# Design review: a minibinder for 7-carboxy-7-deazaguanine synthase

The target was 7-carboxy-7-deazaguanine synthase from Aquifex aeolicus.

Target sequence: MLRNKVRKTDTLIALNEVYESIQGEGLLVGLPSVFIRLQGCNLRCPWCDQPEALSFSGRKVKLSSLINELKKFTAKHIVITGGEPFAHRELPFIVEFLLSEGYSVQIETNGTLWVEEMEKFAEGIHITCSPKGVAKYYVHPKILKYAKELKFVVDKEFSKEVLKKEEFERFLREGKVVLQPESNRKEMMEKALKIQKELLKECYTVRVIPQVHKCFDLK

Starting binder sequence: MKKFKDMSLKELVDYFIEEYGEDNEELYHNFRIIQGMIDGYDDEDREFFREYLIDLFLREYPDFDEELLQ

A model of the two together, with the target as the first chain:
Amino acid sequence: MLRNKVRKTDTLIALNEVYESIQGEGLLVGLPSVFIRLQGCNLRCPWCDQPEALSFSGRKVKLSSLINELKKFTAKHIVITGGEPFAHRELPFIVEFLLSEGYSVQIETNGTLWVEEMEKFAEGIHITCSPKGVAKYYVHPKILKYAKELKFVVDKEFSKEVLKKEEFERFLREGKVVLQPESNRKEMMEKALKIQKELLKECYTVRVIPQVHKCFDLK
Amino acid sequence: MKKFKDMSLKELVDYFIEEYGEDNEELYHNFRIIQGMIDGYDDEDREFFREYLIDLFLREYPDFDEELLQ
Repeated sequence: MLRNKVRKTDTLIALNEVYESIQGEGLLVGLPSVFIRLQGCNLRCPWCDQPEALSFSGRKVKLSSLINELKKFTAKHIVITGGEPFAHRELPFIVEFLLSEGYSVQIETNGTLWVEEMEKFAEGIHITCSPKGVAKYYVHPKILKYAKELKFVVDKEFSKEVLKKEEFERFLREGKVVLQPESNRKEMMEKALKIQKELLKECYTVRVIPQVHKCFDLK
Repeated sequence: MKKFKDMSLKELVDYFIEEYGEDNEELYHNFRIIQGMIDGYDDEDREFFREYLIDLFLREYPDFDEELLQ
């Protein structure tokens, strides 16, 4: 018996919010999306723009109830974000359901944690990994294996040398690196463009993509 | 020495780094990252990660015997 079909919909999900908007960040920018923000993060980044999602104190809902909320929306792309989605053992149950219903799935992660049961789904979803300075840009090997892009927040402490880590080379070579100016600040955009130009002289093309949804006062 | 159920998150993390920190890259980085973040955690976060790290540890060392902590 390869699968118990019973009652994964009774799983409790640590949920912050669910809403429909566009994907405003990374390689999939512009895609109509439903965001599922999970509650709780293992990191405390100083510029986090979702501080209300950091604590694990929060509501729990049944997966079945989350599923019913999704029916209110039109978009077929789901972005699981948070907090940190890979902090939650229930993540594979959420992903399994979403894929079974025909949704496309993206996960936004800081990349420091892994849930082993995710491996069977990982090839079929879009993992966006944002390595964080507070974790010294550590990324779990399984996240590196399956991520489709690396997205770096360019803050005052960020340097081009972060991108020179051996484990990031594949993403540079394949053009899967995105630089995001911290908080859409003009100074950080200018810094990101300078780094992009320097990398171009080294024959790497990286993208500089701000938080597009915030440019238009979208959620 | 305390049993895992009686250790705080800080005690648990310090124990794992000291005793097992070189054995597994994933465990090492998880322990170090949480060690650096503990002061920013509330009580719910600390309990969540205490349980998380114990489960992660026991998956890697399923034959571990807590009686050896005495």

All structures and outcomes described here were predicted by computation, and none was measured in an experiment.

## Round 1: H29Q/M37N

H29Q/M37N made predicted binding stronger and became the template. On binder helix 2, Q29 lay against target Y138, as the histidine had. Binder M37 had rested on target L43, R44 and V134; the shorter asparagine kept the L43 contact and hydrogen-bonded to the R44 backbone. Binder R32 also gained a bond to the backbone of target A135, though it sat near the like-charged target K136. The new backbone bonds may explain the gain, but neither mutation was tested alone.

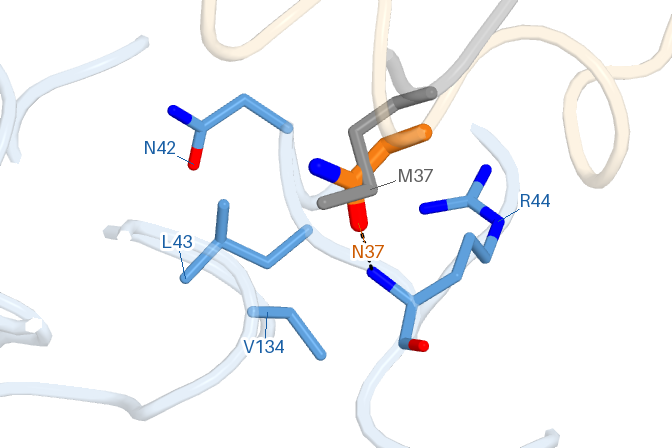
Binder M37N, with the old side chain in gray, the new one in orange, and target N42, L43, R44 and V134 in blue. In every panel, a dashed line is a polar contact in that particular model; the text counts only contacts that most of the models share.

## Round 2: L58F/R59E

With L58F/R59E the design ranked about the same, so the template was kept. On binder helix 3, F58 reached target M1, where leucine had made no lasting contact. Binder R59 had only grazed target E116, whereas E59 formed salt bridges with target K5 and R89. Binder D55 lost its own bridge to R89, however, suggesting that charge pairs were partly traded for one another.

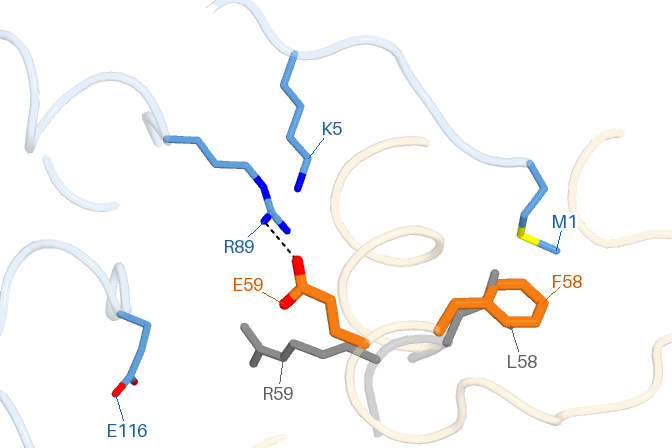
Binder L58F and R59E with target M1, K5, R89 and E116.

## Round 3: N37Q/F48H/L56D/D65E

N37Q/F48H/L56D/D65E ranked slightly higher and was carried forward. Binder Q37 preserved the asparagine's contacts with target L43 and the R44 backbone. Binder H48 stayed against target F56 and exchanged packing on target A87 for a hydrogen bond to its backbone. Where binder L56 had lacked a partner, D56 paired with target R89; binder E65 remained off the interface. Binder F49 and Y52 also settled onto A87, with Y52 bonding to the backbone of target F86. The small gain could not be assigned to one mutation.

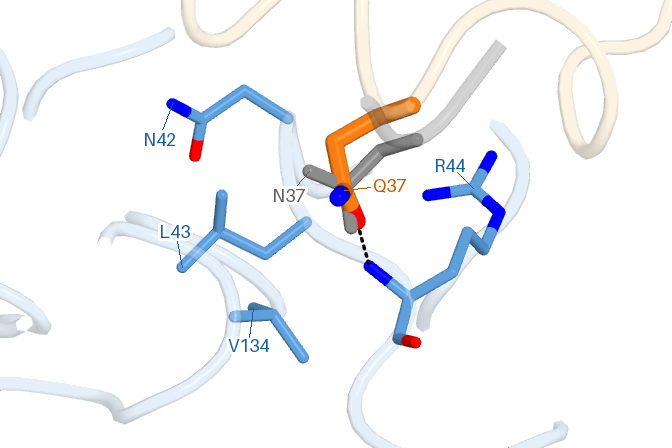
Binder N37Q beside target N42, L43, R44 and V134.

## Round 4: F4L/G36E

F4L/G36E left predicted binding essentially unchanged and was not adopted. Binder position 4 had no stable target contact with either side chain. Replacing binder G36 with glutamate created a salt bridge to target K136. Such pairs often barely repay the cost of taking two charges away from water, which may have been the case here.

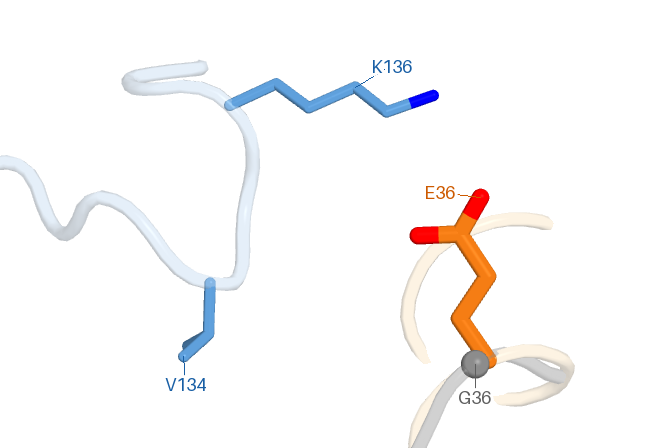
Binder G36E with target V134 and K136.

## Round 5: E26P/F31W

E26P/F31W gave a better predicted binder, which became the template. Binder E26 had touched target P141, while P26 lay against both H140 and P141. Binder position 31 stayed out of contact, and two contacts disappeared: binder R32 with the target A135 backbone, and binder I33 with target Y138. Proline is often comfortable at the start of a helix, and its ring plausibly suited the two target rings. An indirect contribution from W31 could not be excluded.

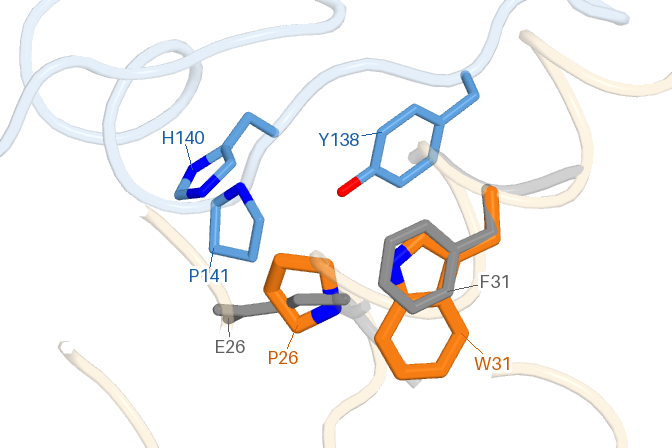
Binder E26P and F31W, shown with target Y138, H140 and P141.

## Round 6: G36E/L69F

The ranking hardly moved with G36E/L69F, and the template stood. Binder E36 again bridged to target K136, which glycine had not contacted, and position 69 stayed clear of the target. Binder Q37 lost its packing on target V134, as did binder D45 on target F56. In two different templates, the K136 bridge had now brought no net benefit.

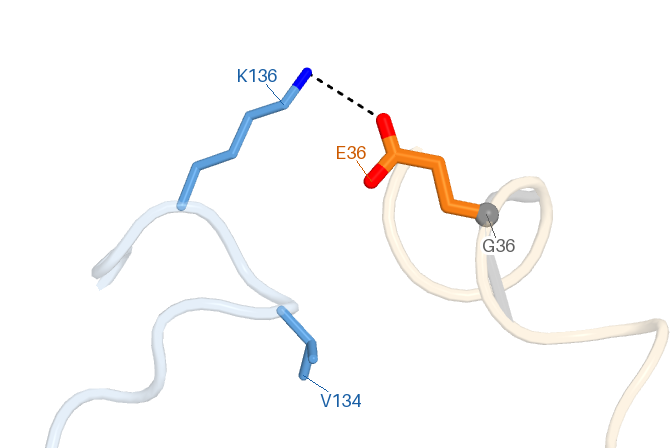
Target V134 and K136 next to binder G36E.

## Round 7: Q29V/D42S

Q29V/D42S weakened the modelled interaction and was discarded. Binder V29 still met target Y138. In the binder's loop between helices 2 and 3, D42 had hydrogen-bonded to target S55 and S57, but serine only brushed S55. Binder E44 also came off target F56. Losing a carboxylate able to accept bonds from both serines was a likely cause, although valine's poor fit to helices could have contributed.

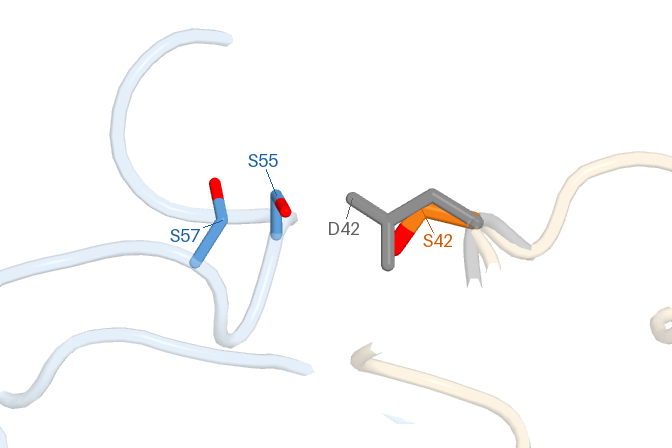
Binder D42S with target S55 and S57.

## Round 8: Q29H/D56L

Restoring two starting residues through Q29H/D56L ranked lower, leaving the template in place. Binder H29 contacted target Y138 just as glutamine had, but L56 could not replace the aspartate's salt bridge to target R89. Binder Y52 lost its hold on the target F86 backbone and A87, and binder N30 left target L113. Loosening around R89 may have mattered, though the effects of the two reversions could not be separated.

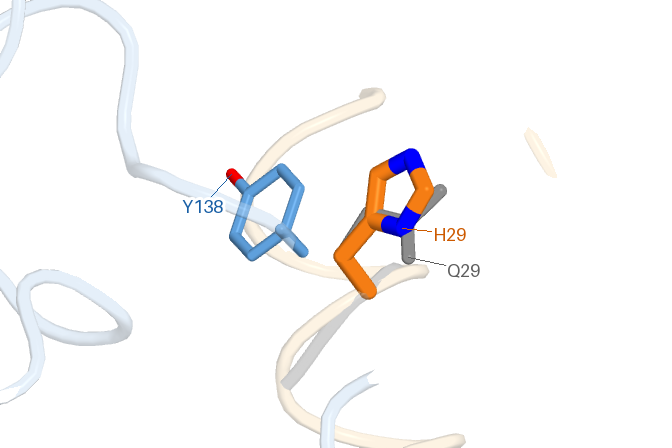
Binder Q29H against target Y138.

## Round 9: Y41L/D42H/D45Y/F49W

Predicted binding was far weaker with Y41L/D42H/D45Y/F49W, and none of these mutations was kept. The binder could not be placed reliably, so only the old contacts were informative. Binder Y41 had bonded to the target N42 backbone, and binder D42 to target S55 and S57. Binder D45 had paired with target R44 and bonded to the F56 backbone, while binder F49 nestled among target C41, N42, F56 and A87. Replacing these polar groups while adding bulk probably disrupted the centre of the interface.

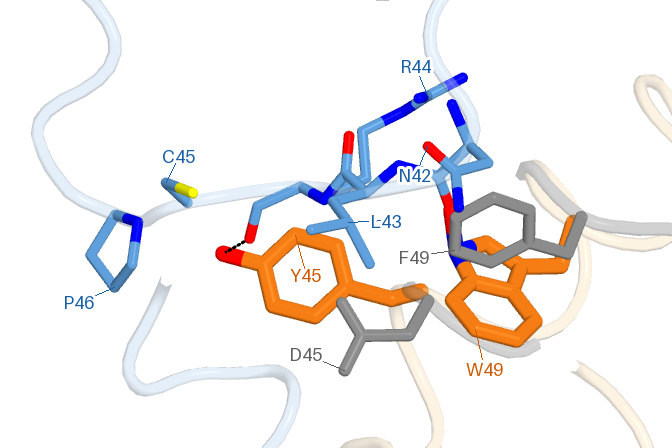
Binder F49W and D45Y with target N42, L43, R44, C45 and P46, the old binder overlaid on the new pose.

## Round 10: Q29M/H48I

Q29M/H48I ranked slightly worse and was set aside. Binder M29 maintained the contact with target Y138. Binder I48 still leaned on target F56, but its hydrocarbon side chain could not make the histidine's bond to the target A87 backbone. Packing was also lost between binder N30 and target L113, and between binder D45 and target F56. These small losses may have outweighed a new salt bridge from binder E44 to target K60.

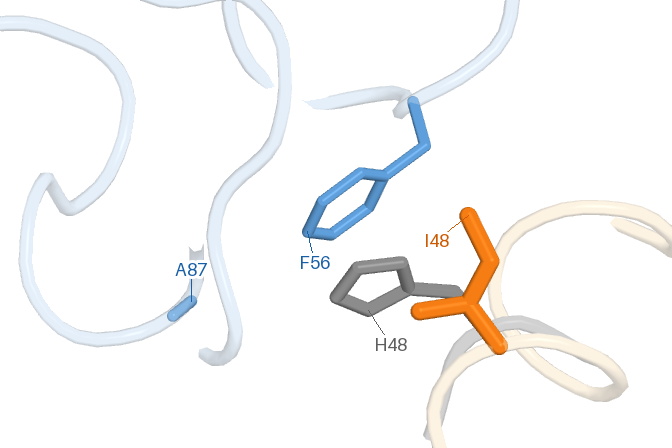
Binder H48I with target F56 and A87.

## Round 11: H48F/L68D

H48F/L68D made no appreciable difference to the ranking, and the template was retained. Binder F48 lay against target F56 and A87 without the histidine's backbone bond, while position 68 had no partner before or after. Binder F49 lost contact with target C41 and A87, and binder Y52 its bond to target F86. The H48 hydrogen bond therefore seemed dispensable, at least with another aromatic ring in its place.

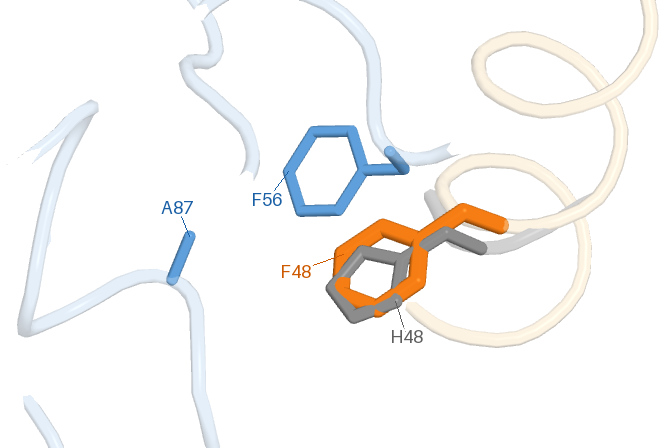
Binder H48F beside target F56 and A87.

## Round 12: Q37W/H48L

Q37W/H48L produced a much poorer predicted binder and was dropped. No dependable bound arrangement emerged. Binder Q37 had fitted between target L43 and V134 while bonding to the R44 backbone, and binder H48 had engaged target F56 and A87. Since position 48 had accepted other hydrophobic residues at little or no cost, an oversized tryptophan at 37 was the likelier cause.

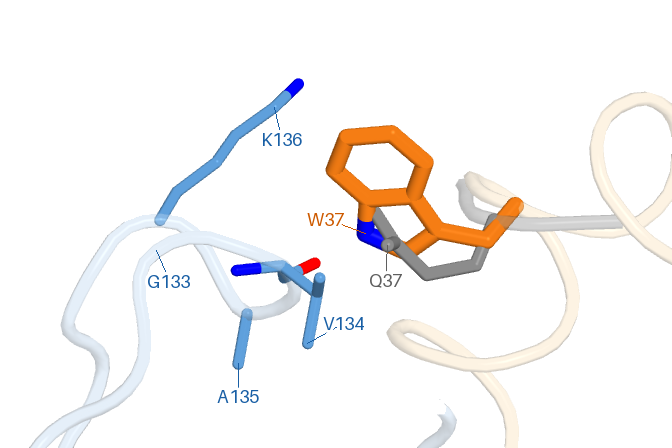
Binder Q37W with target G133, V134, A135 and K136, the old binder superimposed on the new pose.

## Round 13: E44Q/D45H

The modelled interaction became far weaker with E44Q/D45H, so the template stayed. Binder Q44 left target F56 but stayed on S57 and bonded to its backbone. Binder H45 hydrogen-bonded to target R44 and the backbones of C41 and L54, yet lacked the aspartate's salt bridge to R44 and bond to the F56 backbone. Binder G40 also lost its backbone bond to target R44, and binder Q37 slipped off target L43 and V134. Neutral hydrogen bonds apparently could not substitute for a compact negative charge beside R44, although both acids were removed together.

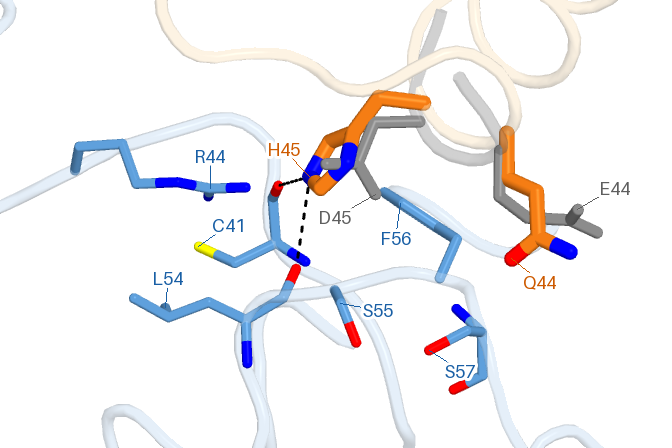
Binder D45H and E44Q among target C41, R44, L54, S55, F56 and S57.

## Round 14: Q37T/F49L/Y52L/D56A

Q37T/F49L/Y52L/D56A ranked about level with the template and did not replace it. Binder T37 touched target R44 without the glutamine's backbone bond. Binder L49 retained target N42 and F56 but gave up C41 and A87, and binder L52 retained target A87 and R89 but lost L113 and the tyrosine's hydrogen bonds. Binder A56 made no contact, while binder E51 took up a salt bridge to R89. The contacts did not explain why so many losses cost so little.

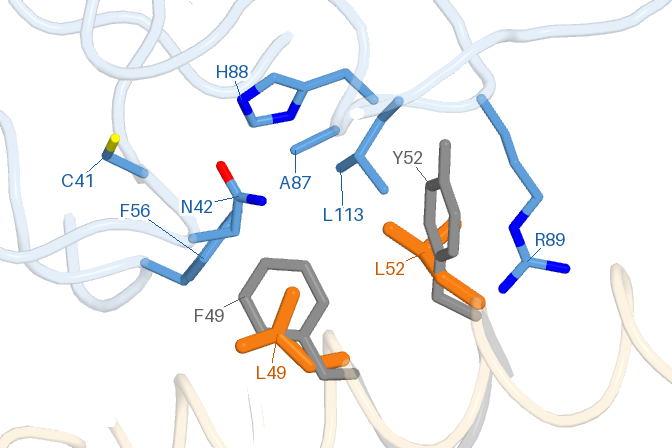
Binder Y52L and F49L with target C41, N42, F56, A87, H88, R89 and L113.

## Round 15: Q37N/D56F

Q37N/D56F ranked far lower and was rejected. Binder N37 kept target L43 and the R44 backbone bond but no longer reached V134. The new phenylalanine at binder position 56 lay on target W114, abandoning the bridge to target R89, and binder Y52 lost its backbone bond to R89 and its contact with target L113. Binder E51 paired with R89, as in round 14, so the missing aspartate alone seemed an insufficient explanation. The bulky ring may have disturbed helix 3, with N37 adding to the cost.

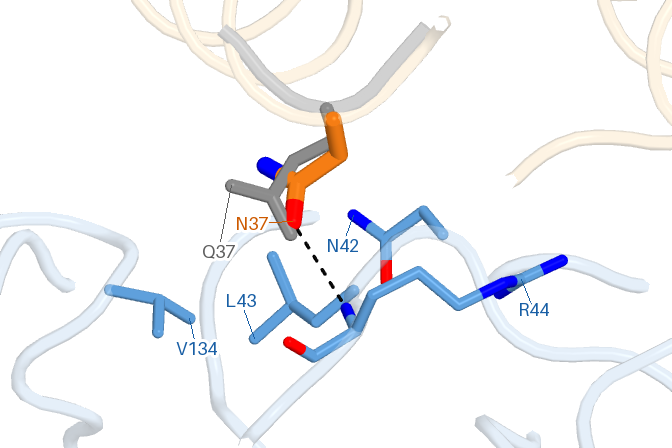
Binder Q37N with target N42, L43, R44 and V134.

## Round 16: P26S/D42L

Predicted binding was slightly weaker after P26S/D42L, and the template was unchanged. Binder S26 still met target H140 but lost the proline's contact with P141. Binder L42 merely skimmed target S55 and S57, having no side-chain group to form the aspartate's hydrogen bonds. Either loss could have accounted for the decline, whose small size suggested that neither P26 nor D42 was indispensable.

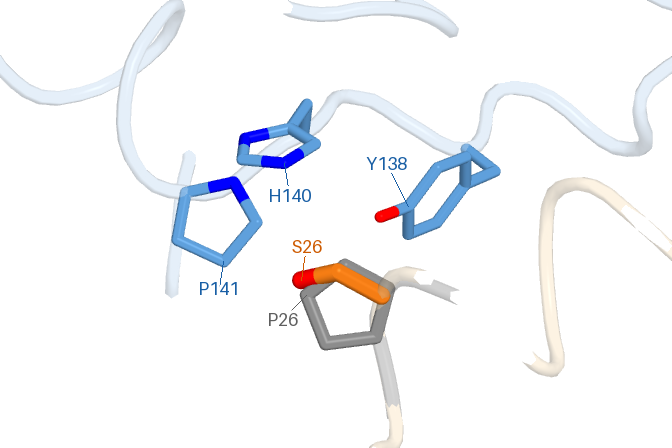
Binder P26S near target Y138, H140 and P141.

## Round 17: Q37N/H48F

Q37N/H48F was a poorer predicted binder and went no further. Binder N37 again held target L43 and the R44 backbone while falling short of V134. Binder F48 contacted only target F56, and binder F49 and Y52 lost contacts as they had in round 11. Because H48F had been tolerated there, shortening Q37 was the more probable cause. Reach alone could not explain it, since the design with the small T37 had held its rank.

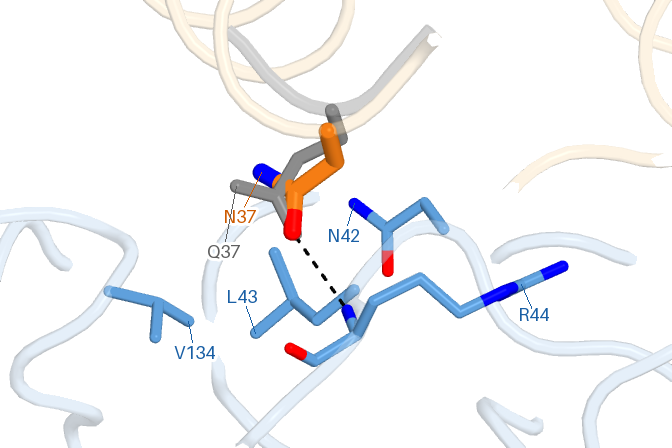
Target N42, L43, R44 and V134 around binder Q37N.

## Round 18: N30M/R59E

N30M/R59E left the modelled interaction about as strong as before and was not taken forward. Binder M30 rested on target L113, as asparagine had. Binder R59 had paired with target E117 while lying near the positive target R89; E59 paired with R89 while lying near the negative E117. Each charge thus met one attraction and one repulsion, which plausibly made the exchange neutral.

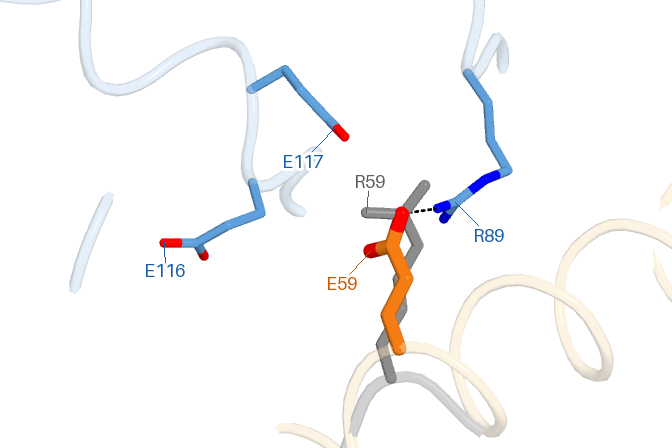
Binder R59E with target R89, E116 and E117.

## The final design

The best design was the template established in round 5, which ranked far higher than the start and carried E26P/H29Q/F31W/M37Q/F48H/L56D/D65E. Its interface was predicted with confidence.

Final binder sequence: MKKFKDMSLKELVDYFIEEYGEDNEPLYQNWRIIQGQIDGYDDEDREHFREYLIDDFLREYPDFEEELLQ

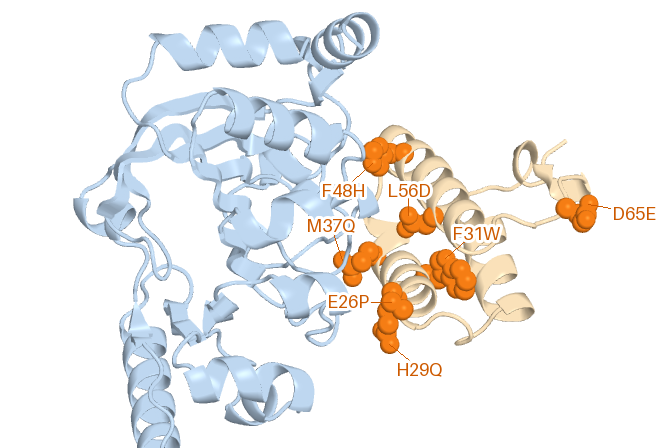
The whole final complex, with the target in pale blue, the binder in pale orange, and side chains that differ from the start as orange spheres.

## What this target wants from a binder

The predictions favored a binder anchored on the target loops around R44 and F56. The strongest case was for a small acid at binder position 45, pairing with target R44 and bonding to the F56 backbone. Both designs that replaced D45 ranked far worse, although each carried other mutations. Around it, binder G40 and Y41 supplied hydrogen bonds to target R44 and N42, and binder D42 engaged target S55 and S57. Every design without D42 ranked lower, by widely varying margins.

On binder helix 2, the favored combination was proline at 26 against target H140 and P141, glutamine at 29 on target Y138, and glutamine at 37 between target L43 and V134. All replacements of Q29 came in lower-ranked designs, though never alone. At 37, threonine was tolerated in one combination, while designs replacing glutamine with asparagine or tryptophan fared worse.

On binder helix 3, the predictions accepted histidine or phenylalanine at 48 against target F56. Binder F49 and Y52 provided hydrophobic packing, with leucines tolerated in one design. Acids near target R89, supplied by binder D55 and D56, were part of the favored arrangement, and designs replacing D56 with leucine or phenylalanine ranked lower.

The predictions argued against neutralizing binder positions 44 and 45 together, and against large side chains at 37, 45 or 56. New salt bridges from binder positions 36 and 59 brought no net gain in predicted binding.